The starting design is a 125-residue nanobody, modelled with its three CDR loops gathered around the end of a helix and the following loop on its target, a DUF6471 domain-containing protein from Alphaproteobacteria. All structures and changes in binding described here are predictions, not measurements.

Target: MAAQRGIANGISNEYDGVRNDDEGAVKSDDKWVNMAKGILRAEMTRRGITYEQLAAKLAEMGVADTAVNIRNKVARGGFSAAFMLQCLVAVGCQTVRLDDR

Starting design: QVQLQESGGGLVQAGGSLRLSCAASGHTSSIVAMGWFRQAPGKEREFVGAIVWSSGYTSYADSVKDRFTISRDNAKNTVYLEMNNLKPEDTAVYYCAAIAGSGGLLSDESVYDYWGQGTQVTVSS

In silico complex, binder last:
């Protein structure tokens, strides 16, 4: 029977570590985007870690990126969850508090 | 566009050494990292090691960590894989690869944008 007609067979997995080309500046007012980049910036500031140092720490974890790319991704805030986790681990952050106020 | 060409493969006895080269050409300023992968007959391609272009930081698979060294010659846009104390298990086609995109895990072959043709390394017992 034609039970498969409505199935989108191309949709299988979430993006993980994929391109961030569609994260454009349109998201600058997004509460969640601002919260995510705020968390990363706060943890870096609290620990005195520059983007150059973050790139080096990521490399020690086997993650290649440049300070310029990292700075740009953080500034836009539309980075992947995997990128955020890599950065938080790299700076030594093991827990994140979400403010529900 | 980046083009990668491996060289230096061959036949070597167990316990011996071999140095592979990978020459990069084209838009080499876009390279974030370069890595080496290998594929033995009937097996999945596996990570060997990589070097982060800006920092020179190197990472290796556990199976080769004490025996293999990656280095870079900036003047030649060339990456080397120095293989020491070779074992028959190291027999494989060795591929050079480059990350030129937004980065990612060095061991994740899916983040590598450019690949060489491969060079055969055979280690006889």
């Amino acid at each position: 029977m034609a039970a498969q007609r409505g199935i989108a067979n191309g949709i299988s997995n979430e993006y993980d570590g994929v391109r961030n080309d569609d994260e454009g500046a349109v998201k600058s007012d997004d509460k969640w985007v601002n919260m995510a980049k705020g968390i990363l910036r706060a943890e870096m500031t609290r620990r005195g870690i520059t983007y150059e140092q973050l790139a080096a720490k990521l490399a020690e974890m086997g993650v290649a990126d440049t300070a310029v790319n990292i700075r740009n991704k953080v500034a836009r805030g539309g980075f992947s969850a995997a990128f955020m986790l890599q950065c938080l681990v790299a700076v030594g952050c093991q827990t994140v508090r979400l403010d529900d106020r | 566009q980046v083009q990668l060409q491996e060289s230096g493969g061959g036949l070597v006895q167990a316990g011996g050494s071999l140095r592979l080269s990978c020459a990069a050409s084209g838009h080499t300023s876009s390279i974030v990292a370069m890595g080496w992968f290998r594929q033995a007959p009937g097996k999945e391609r596996e990570f060997v090691g990589a070097i982060v272009w800006s920092s020179g930081y190197t990472s290796y698979a556990d199976s080769v960590k004490d025996r293999f060294t990656i280095s870079r010659d900036n003047a030649k846009n060339t990456v080397y894989l120095e293989m020491n104390n070779l074992k028959p298990e190291d027999t494989a086609v060795y591929y050079c690869a480059a990350i030129a995109g937004s980065g990612g895990l060095l061991s994740d072959e899916s983040v590598y944008d450019y690949w060489g043709q491969g060079t055969q390394v055979t280690v006889s017992s």

Numbering runs sequentially along each chain, with no antibody scheme. In CDR1, V32 rests against target A64 and D65. In CDR2, V52 meets target A59, while Y57 covers A59 and E60 and hydrogen bonds to the E60 backbone. In CDR3, the backbones of S102, G104 and L106 hydrogen bond to target K73, A64 and G62 respectively, and the L106 side chain lies over G62 and A64. Each variant is made from the best design so far, called the parent sequence.

G104S with L105I vs. the parent sequence, in predicted binding: advantage to the parent. In CDR3, G104 makes a backbone-to-backbone hydrogen bond with target A64, and L105 only grazes target M61, G62, V63 and Q86. The variant cannot be placed reliably. Losing glycine's flexibility or adding a branch close to the backbone could each disturb the loop.

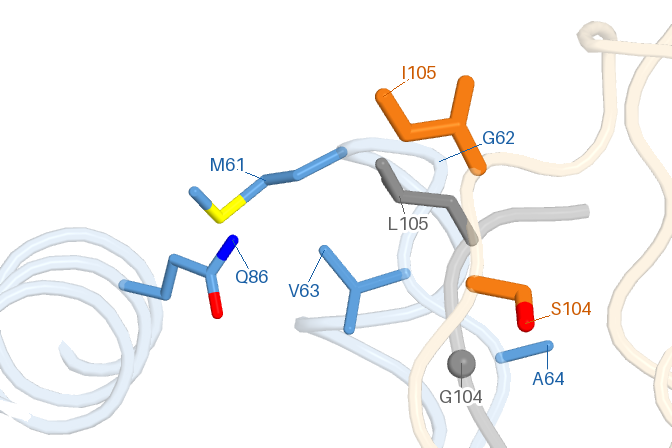
G104S and L105I near target M61 to A64 and Q86, with old side chains gray, new ones orange and target residues blue. These views use one predicted model apiece and draw its polar contacts as dashes; a bond that most other predictions lack is treated as absent in the text.

Judged against the parent sequence, Y57W is predicted to diminish binding. The CDR2 tyrosine lies across target A59 and E60 and bonds to the E60 backbone, whereas the tryptophan variant has no dependable pose. The larger ring may be hard to seat against this end of the helix.

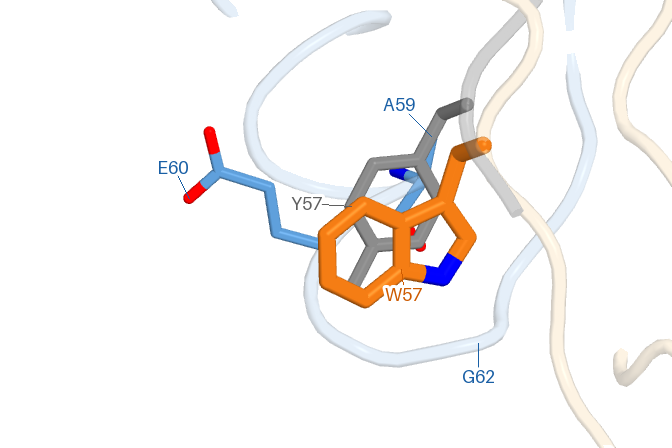
Y57W with target A59, E60 and G62.

The I99A variant is predicted to engage the target less strongly than the parent sequence does. I99, in CDR3, only brushes target A64, yet trimming it leaves the binder's placement uncertain. So faint a contact hardly explains the loss; the isoleucine may help support the loop itself.

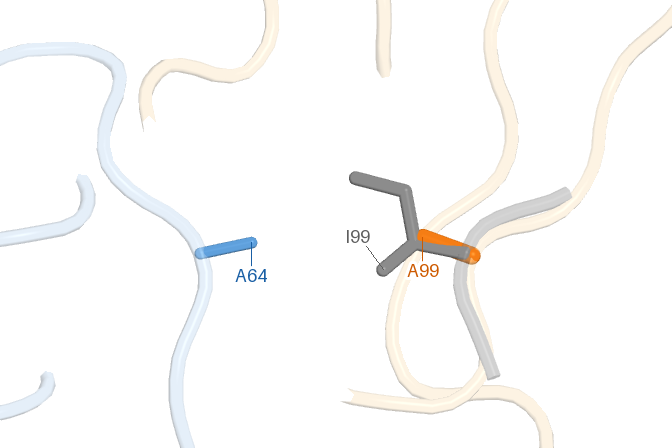
I99A near target A64, with the variant laid onto the parent's pose.

Y57F with G101S vs. the parent sequence is a predicted tie. Phenylalanine keeps the ring that covers target A59 and E60 but lacks the hydroxyl, and serine adds a side chain where CDR3 skims target N69. The tie hints that the hydroxyl is dispensable, though the paired changes and an uncertain pose make this weak evidence. The parent stays.

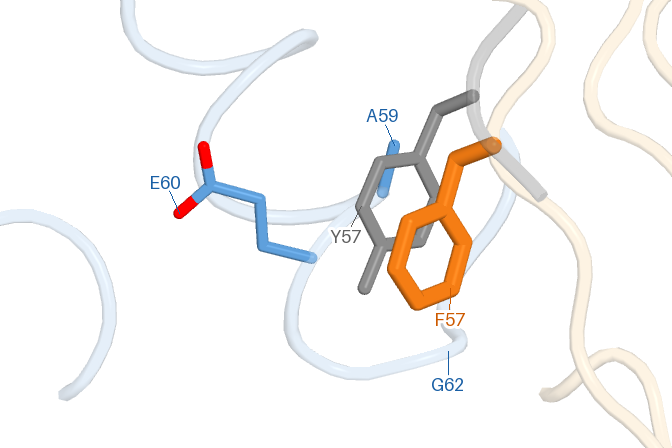
Y57F with target A59, E60 and G62.

Judged against the parent sequence, S59H is predicted to improve binding. The CDR2 serine has no steady contact with the target, while histidine reaches target G62. Glycine leaves its backbone exposed, which plausibly suits a flat ring lying against it. Binder V52 also gains contact with target A64, although Y57 loses its bond to the E60 backbone. S59H is carried forward.

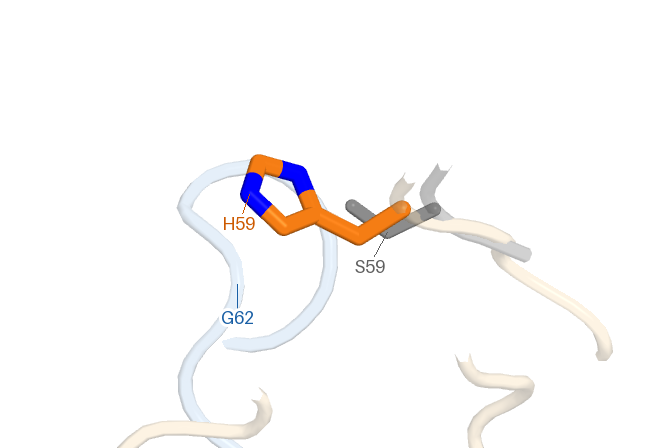
S59H with target G62.

The Y57V variant is expected to engage the target about as strongly as the parent sequence does. The parent's tyrosine still hydrogen bonds to target E60, though no longer to its backbone. Valine gives up that bond but keeps contact with target A59 and E60, while binder V52 slips off target A64. A small nonpolar side chain apparently does about as well here as the aromatic ring. The parent is retained.

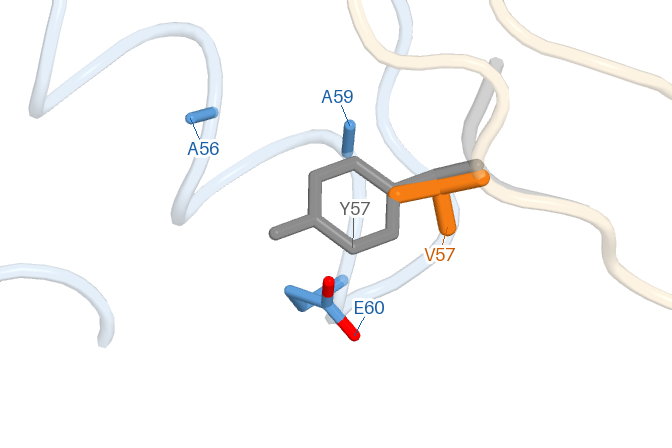
Y57V with target A56, A59 and E60.

L105R vs. the parent sequence, in computed binding: advantage to the parent. L105 lightly touches target G62 and V63, and with arginine the model finds no reliable placement. A long, charged side chain may be a poor match for this uncharged stretch, although the contacts do not establish the cause.

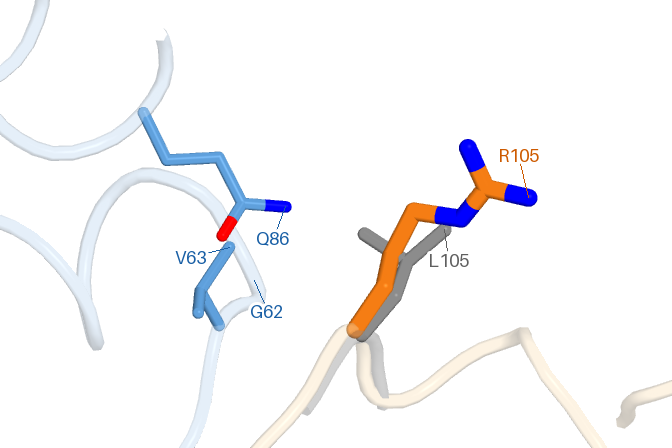
L105R with target G62, V63 and Q86.

Judged against the parent sequence, V52N with G103Y is predicted to diminish binding sharply. V52 sits against the methyl groups of target A59 and A64, and G103 passes close to A64. The variant has no trustworthy pose. Asparagine brings a polar amide to a nonpolar spot and tyrosine adds bulk to a glycine-rich loop, so either could be responsible.

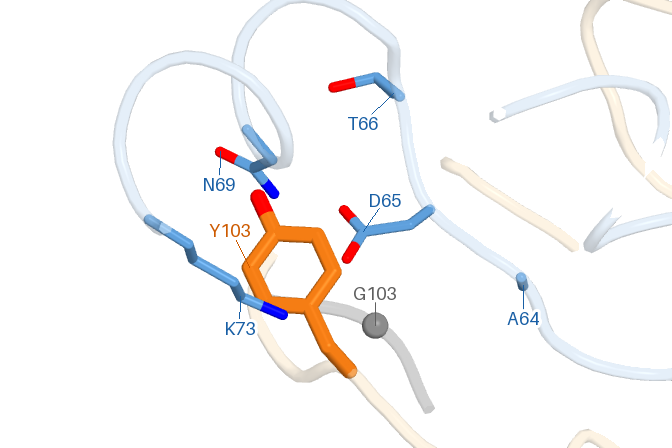
G103Y near target A64, D65, T66, N69 and K73, with the variant laid onto the parent's pose.

The variant with Y57I and L106M is predicted to engage the target far more strongly than the parent sequence does. Isoleucine gives up the hydrogen bond to target E60 but keeps contact with A59 and E60 and adds A56, one helical turn earlier. Methionine preserves the backbone bond to target G62 and the contacts with G62 and A64, and also reaches A59. Both side chains seem suited to a surface of small residues, isoleucine spanning the alanines of the helix and flexible methionine bridging helix and loop. Their shares of the gain cannot be separated, and both are carried forward.

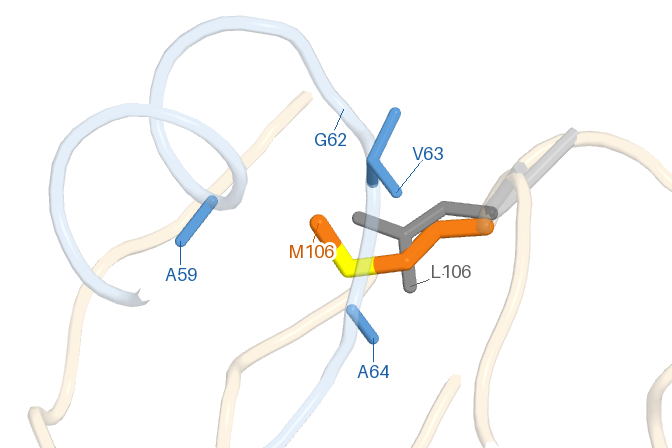
L106M with target A59, G62, V63 and A64.

G104S alone vs. the parent sequence, in predicted binding: advantage to the parent. Serine keeps the backbone bond with target A64, but other contacts shift. Binder V52 loses A64, and binder S102 bonds to target K73 through its side chain instead of its backbone. Even a small side chain at 104 seems to alter how the binder settles, which may also have contributed to the earlier loss with G104S and L105I.

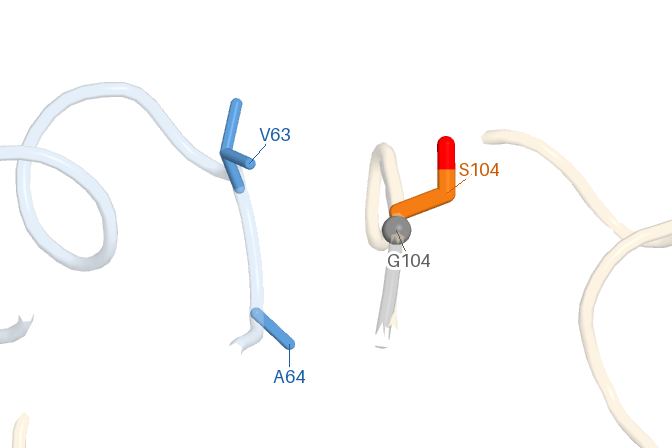
G104S with target V63 and A64.

Judged against the parent sequence, H59L with L105Y is expected to weaken binding. Tyrosine makes fuller contact with target V63 than L105 does, but the leucine at binder position 59 only skims target G62, where histidine sits firmly. Binder M106 also loses target A59. The new contact at the edge apparently fails to make up for those lost, though neither change is tested alone.

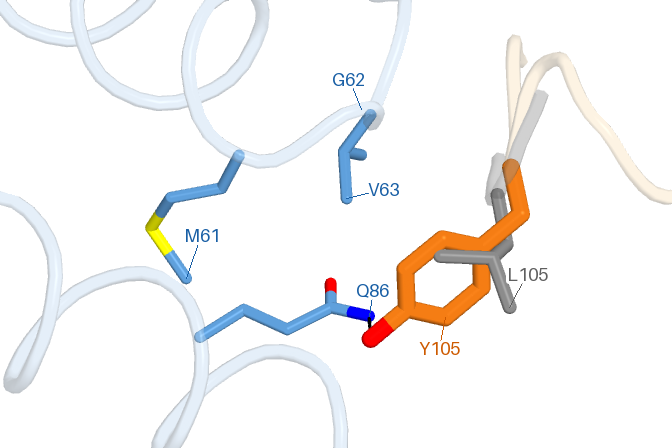
L105Y with target M61, G62, V63 and Q86.

The variant with V52Q and G103M is predicted to engage the target far less strongly than the parent sequence does. V52 normally covers target A59 and A64, and G103 lies just beside A64 and D65; with both replaced, the pose is unresolved. As with V52N and G103Y, a polar residue at 52 comes with a large one at 103, so the two results warn against the combination without identifying the culprit.

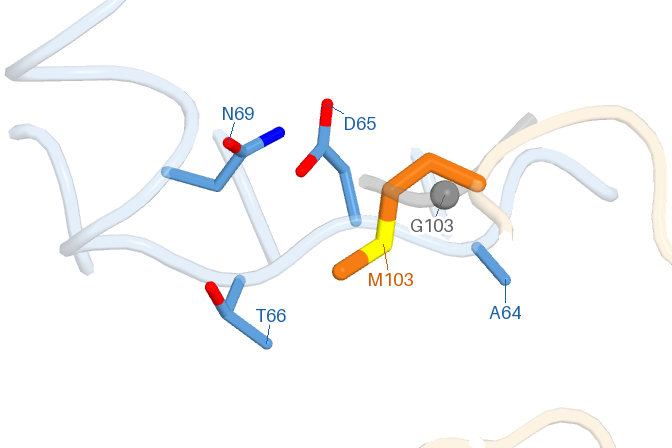
G103M with target A64, D65, T66 and N69.

G103D with G104L vs. the parent sequence, in modelled binding: a large advantage to the parent. These glycines carry CDR3 past target A64 and D65, with G104 bonding to the A64 backbone, and the variant cannot be positioned with confidence. Aspartate could be repelled by D65, and leucine could crowd the backbone pairing. A simpler reading, consistent with every variant at these positions, is that the loop needs glycine's small size and flexibility.

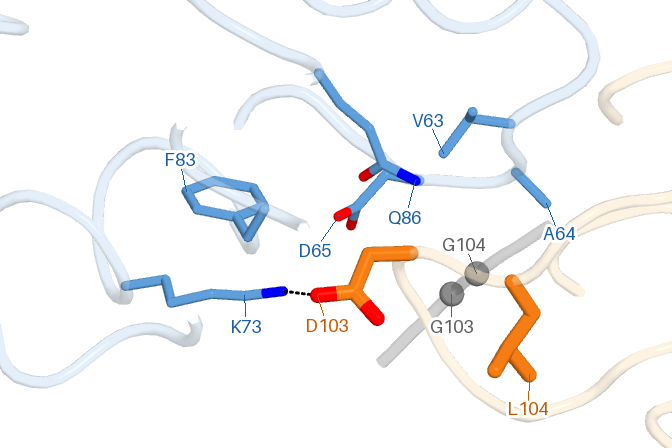
G103D and G104L with target V63, A64, D65, K73, F83 and Q86.

Judged against the parent sequence, S55N with V111T is predicted to improve binding. In CDR2, S55 has no steady target contact, while asparagine lightly touches target A55, A56 and A59. Position 111 in CDR3 makes no lasting contact as either valine or threonine. Elsewhere, binder M106 gains target V63. A slightly better fit along the helix or a subtle shift in CDR3 could account for the gain, but the contacts do not settle it. Both changes are carried forward.

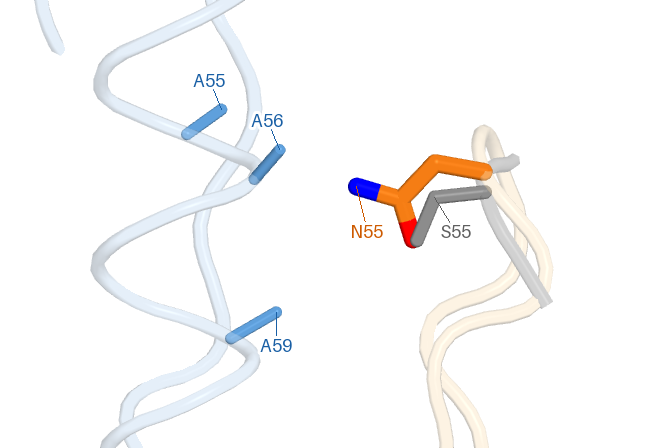
S55N with target A55, A56 and A59.

The variant with I99L and G101L is expected to engage the target less strongly than the parent sequence does. L99 brushes target A64 much as isoleucine does. The parent's G101, however, makes a backbone hydrogen bond to target N69, while L101 holds no steady contact, and binder M106 loses target V63. The contacts point toward position 101, although a contribution from I99L cannot be excluded.

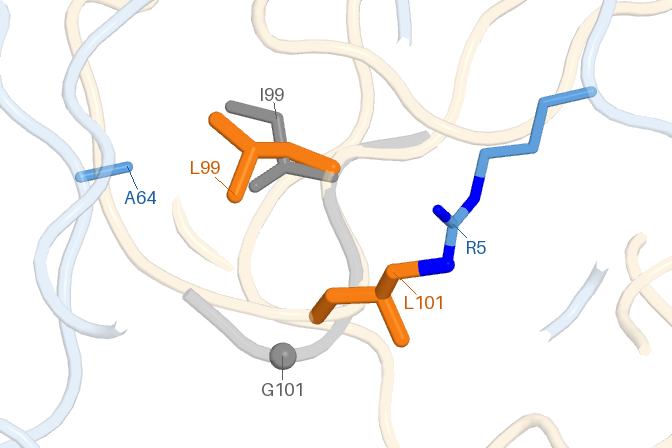
G101L and I99L near target R5 and A64, with the parent laid onto the variant's pose.

H59L with M106L vs. the parent sequence, in predicted binding: a large advantage to the parent. Binder H59 and M106 both lie against target G62, and M106 also covers A59, V63 and A64. With leucine at both positions, no reliable pose emerges. Leucine at 106 is compatible with a defined pose in earlier designs, so the severity may reflect weakening both contacts around G62 at once.

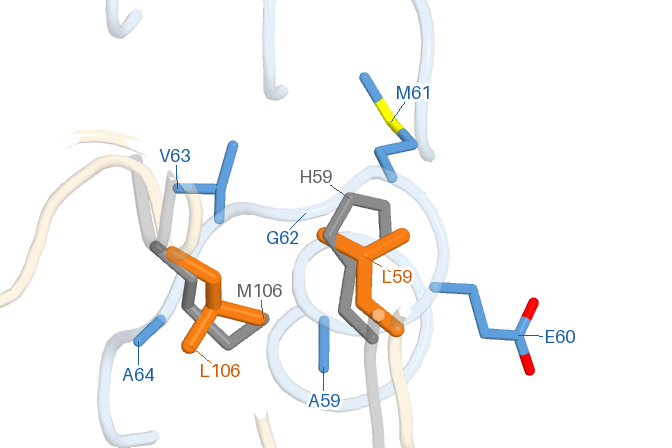
M106L and H59L with target A59 to A64.

The best design overall carries S55N, Y57I, S59H, L106M and V111T. It is predicted to bind far better than the starting design, and its interface is modelled with confidence.

Final design: QVQLQESGGGLVQAGGSLRLSCAASGHTSSIVAMGWFRQAPGKEREFVGAIVWSNGITHYADSVKDRFTISRDNAKNTVYLEMNNLKPEDTAVYYCAAIAGSGGLMSDESTYDYWGQGTQVTVSS

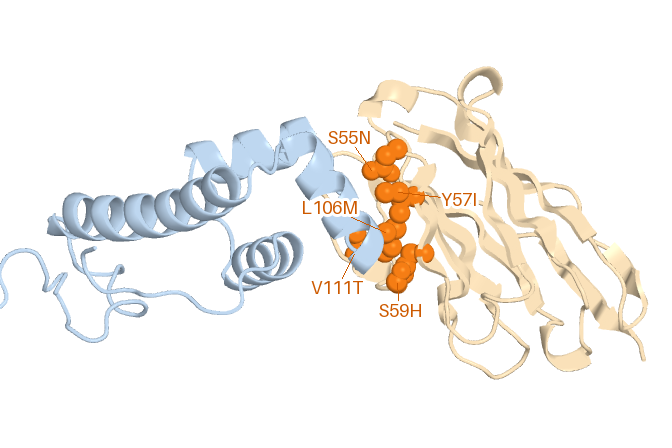
The final complex, with the target pale blue, the binder pale orange and the side chains that differ from the start as orange spheres.

On this target, the predictions favor close, largely nonpolar coverage of the helix face at A56, A59 and E60 and of the loop from G62 to T66. In the binder, that means valine at 32 against target A64, D65 and T66, valine at 52 against A59 and A64, a branched aliphatic residue such as isoleucine at 57 along the helix, and histidine at 59 against G62. Flexible methionine at 106 ties the site together by touching target A59, G62, V63 and A64. N55 and T111 are favored as a pair, for less clear reasons.

The hydrogen bonds in the best design come from the binder's backbone: G101 to target N69, G104 to A64 and M106 to G62. The predictions favor keeping glycine at binder positions 101, 103 and 104, isoleucine at 99 and leucine at 105. They disfavor tryptophan at 57, alanine at 99, arginine at 105 and even serine at 104. On the weaker evidence of paired changes, they also argue against polar amides at 52, leucine at 59 and bulky or charged side chains in place of those CDR3 glycines.